# Mutating a minibinder against CO dehydrogenase/acetyl-CoA synthase subunit epsilon

The target was the archaeal CO dehydrogenase/acetyl-CoA synthase complex subunit epsilon.

Target sequence: MMSPSAKPWQKAAINPEMGAAVYEPTVVANVIKQAKKPILVIGAMSLRWKVGDELYIDVLLRLARAANLPIVATAHSNKHISKGENGDLEVHVLPLVNLTNRLEDGQAWNGLDGSGKPDLVIFAGITTYYVSQMLAVTKNFSETLQTLTIDAEYQPNARFSLGNVSKKEWKSFFDDLIEIFS

Starting binder sequence: PTAKQLKEMMDLMRLELLAFYEAGELEKKDVKKVYKFAKENRNVPGFEEKAKEMIEFLTKLLLKV

Every structure and outcome below reflects a computed picture of the interface, and none was measured in a laboratory.

1. L15I/E16D/K36R/F37T was predicted to bind far more weakly than the starting design. In helix 1, L15 had rested on target H76, while E16 lay against target T74 and A75 and hydrogen-bonded to the A75 backbone. K36 and F37, in helix 2, had made little or no contact. The variant could not be placed reliably. The shorter aspartate may have lacked the reach of E16, although any of the mutations could have contributed.

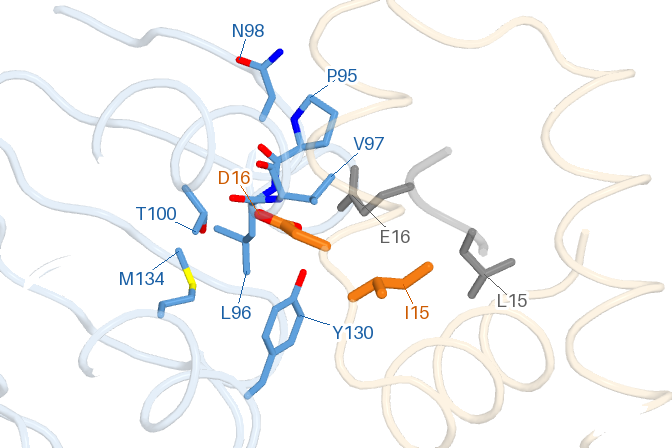
E16D and L15I overlaid on the earlier pose near target P95, L96, V97 and Y130, with old side chains gray, new ones orange and target residues blue. In every panel, a dashed line is a polar contact in that particular model; the text follows the consensus of the predictions, so the two can differ.

2. L12E/E25K/E40K outperformed the starting design in silico and became the current lead. In helix 1, E12 lay against target Y130 just as leucine had, plausibly through the nonpolar stem of its side chain. Neither lysine made lasting contact, and position 40 lost a faint touch on target K7. These contacts did not explain the gain.

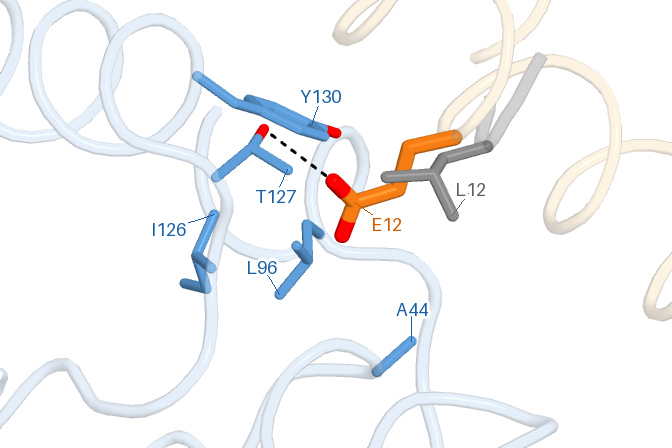
L12E with target A44, L96, I126, T127 and Y130.

3. E12L/M13L/F20M left computed binding essentially unchanged and was not kept. Position 12 stayed on target Y130, L13 added target V97 to its Y130 contact, and binder E16 gained packing and a hydrogen bond with Y130. M20 retained target V93 and P95 but lost A75 and L94, which the phenylalanine ring had covered. Gains and losses along helix 1 may have cancelled.

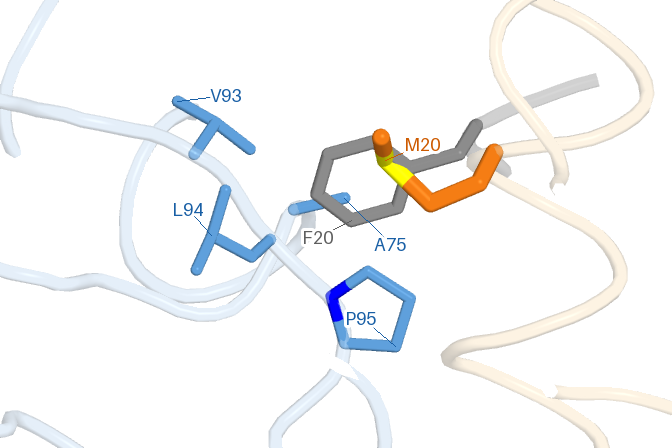
F20M with target A75, V93, L94 and P95.

4. E12N/E16P/L17D was far inferior to the current lead by the score. E12 had contacted target Y130, E16 had met target T74, and L17 had grazed target V97, but the variant had no dependable binding mode. Proline lacks the backbone NH needed within a helix, and asparagine and aspartate are poor helix formers, so helix 1 itself may have suffered.

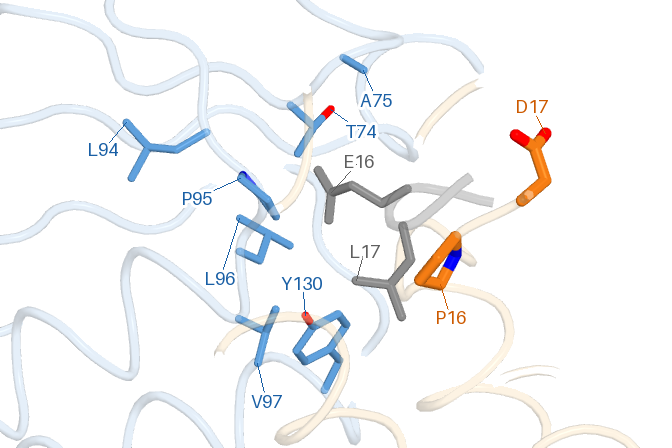
E16P and L17D overlaid on the earlier pose near target T74, A75, P95 and V97.

5. With P1W/F20L/V34I, computed binding went down sharply. The terminal P1 had lain on target Y129, F20 on target A75, V93, L94 and P95, and V34 on target V97. All the replacements were hydrophobic, yet no convincing complex emerged. Shape may therefore have mattered, but the loss could not be traced to one site.

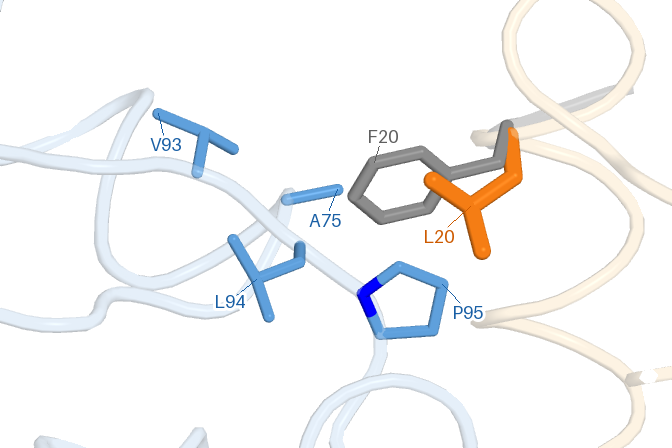
F20L overlaid on the earlier pose with target A75, V93, L94 and P95.

6. E12R/L17R/F20W underperformed badly in silico. The contacts of E12 with target Y130, L17 with target V97 and F20 with the patch around target P95 gave way to an uncertain placement. The long, positively charged arginines may have suited these largely nonpolar neighbors poorly, and their effect could not be separated from that of tryptophan.

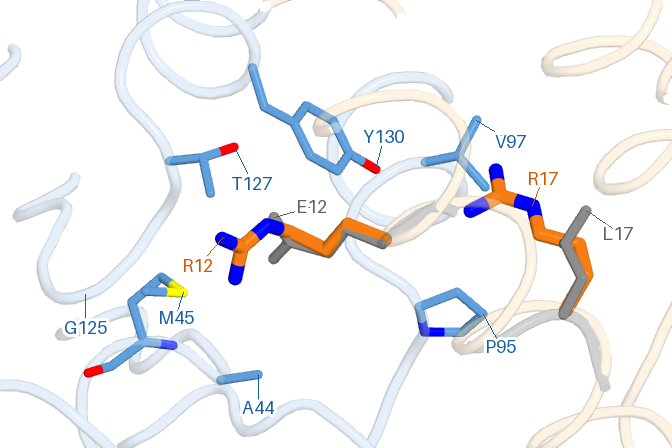
E12R and L17R overlaid on the earlier pose near target V97, T127 and Y130.

7. E16R/D30E/K33E/F37L was predicted to impair binding severely. In helix 2, D30 had hydrogen-bonded to target N98 and N101, K33 had formed a salt bridge with target E104, and F37 had rested on target Y129. E16 had lain against target T74. The variant found no trustworthy pose. Reversing the charge at 33 could have turned attraction into repulsion, while arginine at 16 brought added bulk and the opposite charge.

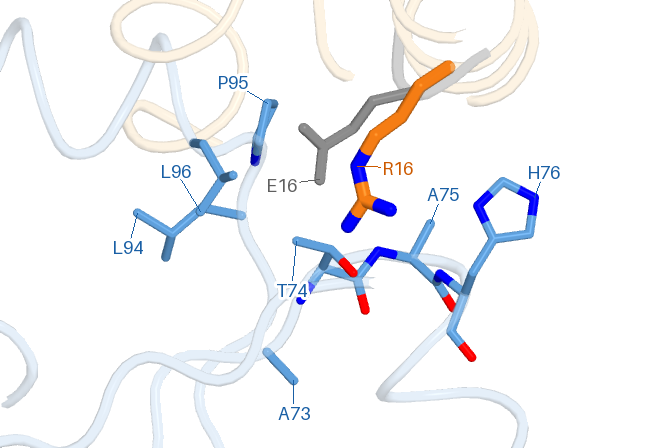
E16R overlaid on the earlier pose near target T74, A75, H76 and P95.

8. D30M/F37V was also predicted to bind far more weakly, and its position on the target was unresolved. Methionine could not reproduce the carboxylate's hydrogen bonds to target N98 and N101, and valine offered less surface than phenylalanine to target Y129. Either change might have loosened helix 2 from the target.

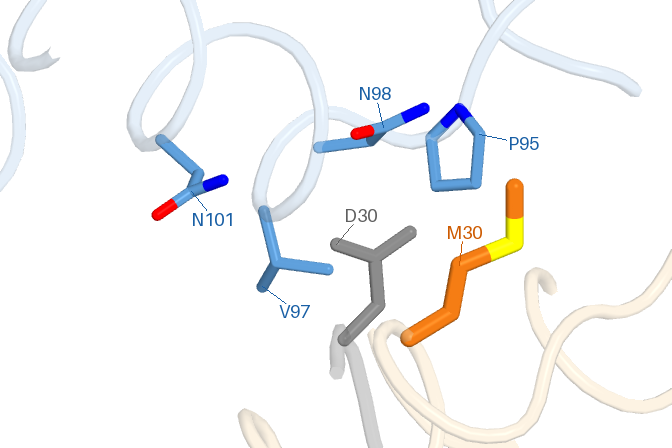
D30M with target P95, V97, N98 and N101.

9. A19S/D30N proved far inferior by the score. A19 had only brushed target A75, whereas D30 had bonded to target N98 and N101, and the variant had no credible pose. Asparagine keeps the size of aspartate but drops its charge and replaces an acceptor oxygen with a donor group. Together with variants 7 and 8, this suggested that the pose relied on aspartate at 30, though D30 was never mutated alone.

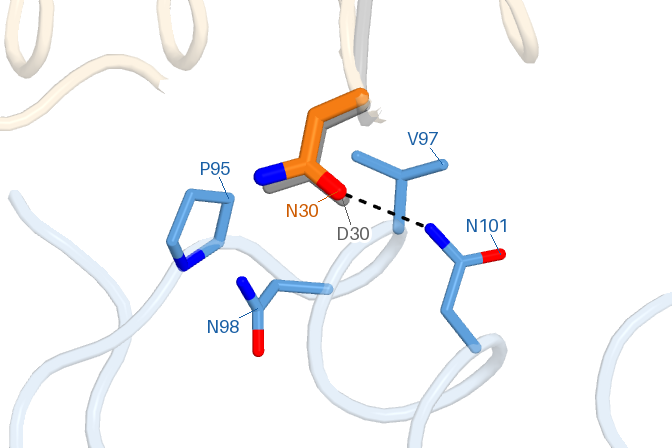
D30N with target P95, V97, N98 and N101.

10. D11E/A51L was predicted to bind far more tightly and became the current lead. Neither position, in helices 1 and 3 respectively, made steady target contact before or after, but the binder shifted. E8 and E12 gained packing on target T127 and I126, respectively, and E12 hydrogen-bonded to the T127 backbone. F20 left target A75, K29 left target N101, and E27 lost its salt bridge with target R102. The effect was presumably indirect, perhaps through the higher helix propensity of glutamate or altered packing within the binder.

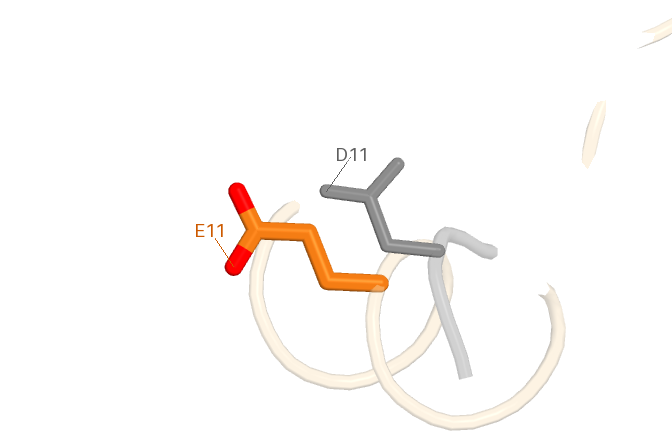
D11E, with no target residue near enough to be drawn.

11. A19L/F20W performed on a par with the current lead in silico and was set aside. L19 added target N78 to the A75 and H76 contacts of alanine, while W20 kept target V93 and P95 but lost L94. Binder E22 gained a salt bridge with target K79, and L18 left target H76. This end of helix 1 apparently had room for larger side chains, so tryptophan alone seemed an unlikely cause of the result in variant 6, although the pose had since moved.

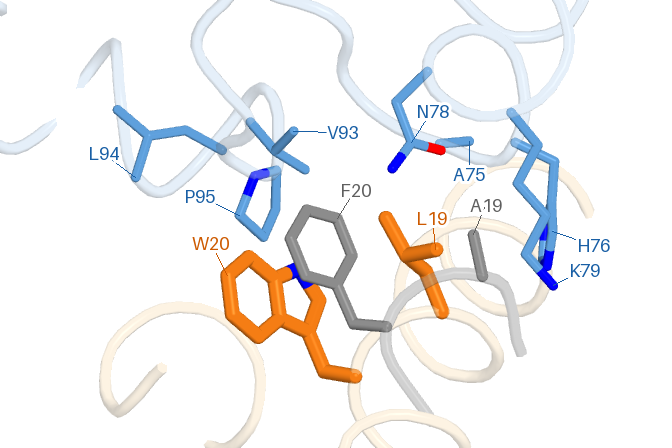
F20W and A19L with target A75, H76, N78, K79, V93, L94 and P95.

12. E12R/E16K sent computed binding steeply down. In the current lead, E12 hydrogen-bonded to the side chain and backbone of target T127, and E16 to target T74, Y130 and the L96 backbone. The variant could not be positioned with confidence. Carboxylates accept hydrogen bonds from hydroxyls and backbone NH groups, whereas arginine and lysine side chains are donors and probably could not sustain this network.

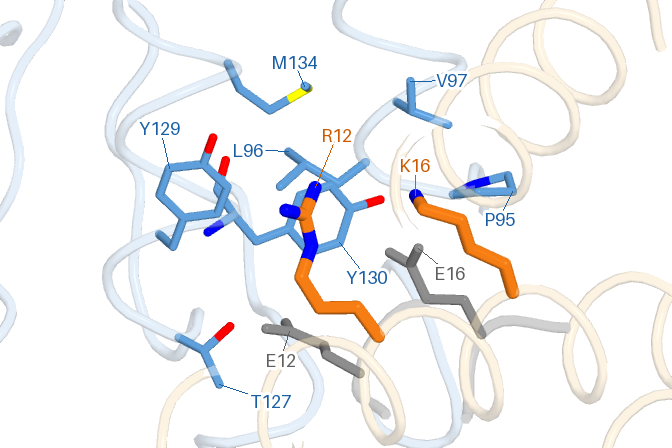
E16K and E12R overlaid on the earlier pose near target L96, T127 and Y130.

13. E12G/F20H was about equal to the current lead by the score and was not adopted. G12 lost the hydrogen bonds to target T127 and only skimmed T127 and Y130. H20 preserved the packing on target V93, L94 and P95 and added a hydrogen bond to the T74 backbone. Among other adjustments, binder E8 formed hydrogen bonds with target T127 and Y129, which may have compensated. E12 was thus dispensable here, pointing to E16K or the added arginine as the problem in variant 12.

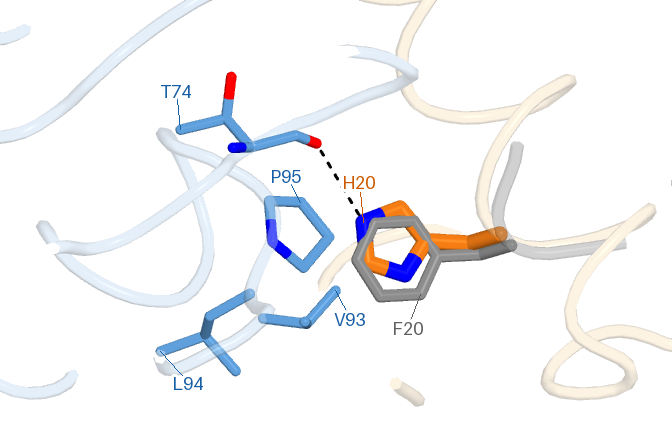
F20H with target T74, V93, L94 and P95.

14. L18I/A19F/A38V/G46N was predicted to improve binding and became the current lead. F19 kept the contacts of alanine with target A75 and H76 and extended to N78, K79 and V93. I18 withdrew from H76, and binder E16 and E22 lost hydrogen bonds to target T74 and H76, respectively. Positions 38 and 46 remained outside the interface. The broad aromatic ring was the likeliest source of the gain, but it was not tested by itself.

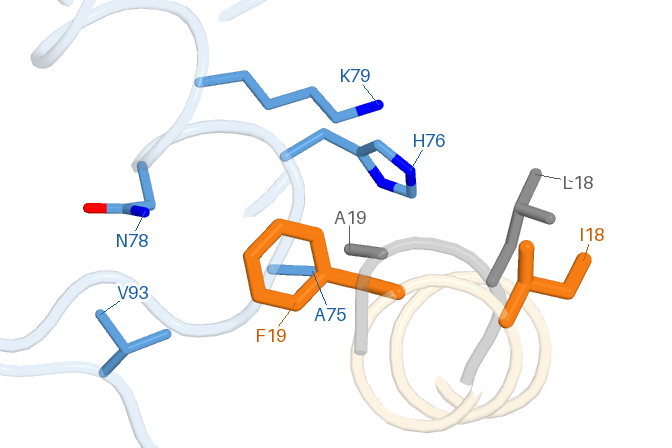
A19F and L18I with target A75, H76, N78, K79 and V93.

15. A23K/Y35F/E56K made no appreciable difference to predicted binding and was not carried forward. K23, in helix 1, just reached target N78, which alanine had not. Positions 35 and 56, in helices 2 and 3, had no persistent target contact in either form, consistent with their tolerance of change.

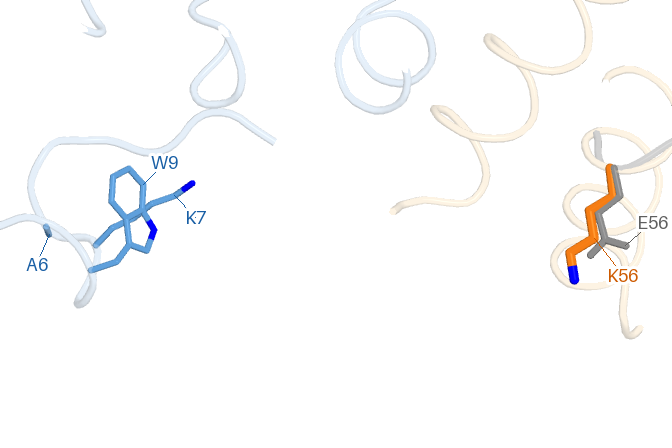
E56K with target A6, K7 and W9.

16. E12Q/E16V/E22W/L62Y underperformed the current lead by a wide margin in silico. E12 had bonded to target T127, E16 to target Y130 and the L96 backbone, and E22 had grazed target K79. In helix 3, L62 had rested on target P95 and V97. No reliable pose remained. Valine could not make the side-chain hydrogen bonds of E16, making it a plausible cause, though the bulkier aromatics may also have interfered.

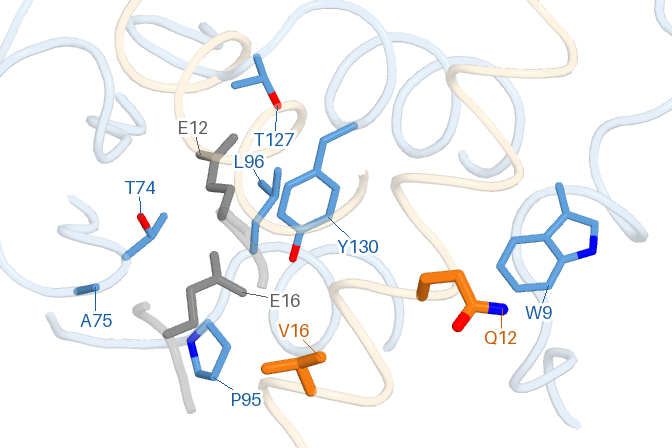
E12Q and E16V overlaid on the earlier pose near target T74, L96, T127 and Y130.

17. M10A/V34R was predicted to impair binding greatly. Neither position made steady target contact before or after. Nevertheless, binder E16 lost its packing on target T74 and Y130, and F19 left target H76, while L15 gained H76 and T59 gained target V97. Removing nonpolar bulk from helix 1 and adding a charge to helix 2 may have disturbed the packing that held the binding residues in place.

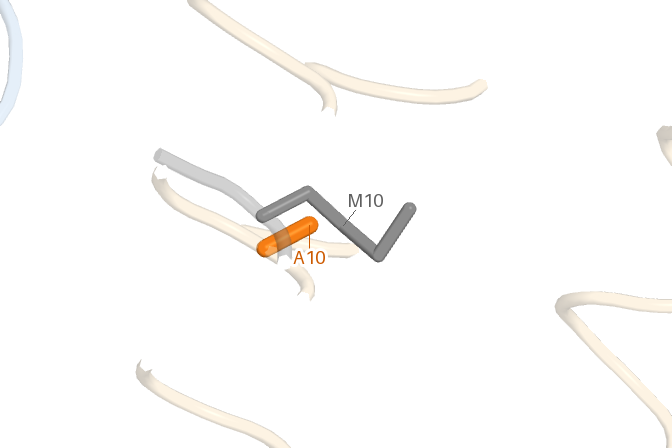
M10A, with no target residue near enough to be drawn.

The best design overall was variant 14, which accumulated D11E/L12E/L18I/A19F/E25K/A38V/E40K/G46N/A51L. It was predicted to bind far more tightly than the starting design, with a confidently modelled interface.

Final binder sequence: PTAKQLKEMMEEMRLELIFFYEAGKLEKKDVKKVYKFVKKNRNVPNFEEKLKEMIEFLTKLLLKV

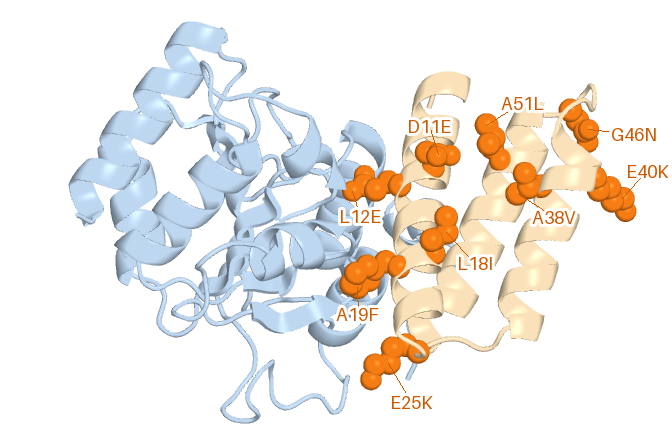
The whole final complex, with the target pale blue, the binder pale orange and side chains that differ from the start as orange spheres.

For this target, the predictions favored an interface carried mainly by helix 1. Binder P1, Q5, L6 and M9 covered target Y129, and M9 and M13 supplied flexible nonpolar surface to Y130. Glutamate was favored at 16, where it hydrogen-bonded to target Y130 and the L96 backbone. Every variant that replaced it fared far worse, though always alongside other mutations. Glutamate at 12 suited target T127, but leucine and glycine were tolerated in combination with other changes.

The predictions also favored a large aromatic at 19, against target A75, H76, N78, K79 and V93, and a bulky side chain at 20, against V93 to P95. Phenylalanine served at 20, and methionine, tryptophan and histidine each appeared in a neutral variant. At the binder's C-terminus, nonpolar L62 and V65 covered target P95, while the backbones of L62 and L63 bonded to target N98.

The changes to avoid, by these predictions, were replacing E16, placing arginine at 12 or a charge at 17, and making M10A/V34R, each judged only from combined mutations. Replacing D30 was disfavored in the early pose, although that residue was absent from the final interface. Positions away from the target also deserved care, since both the large gain of D11E/A51L and the large loss of M10A/V34R arose there.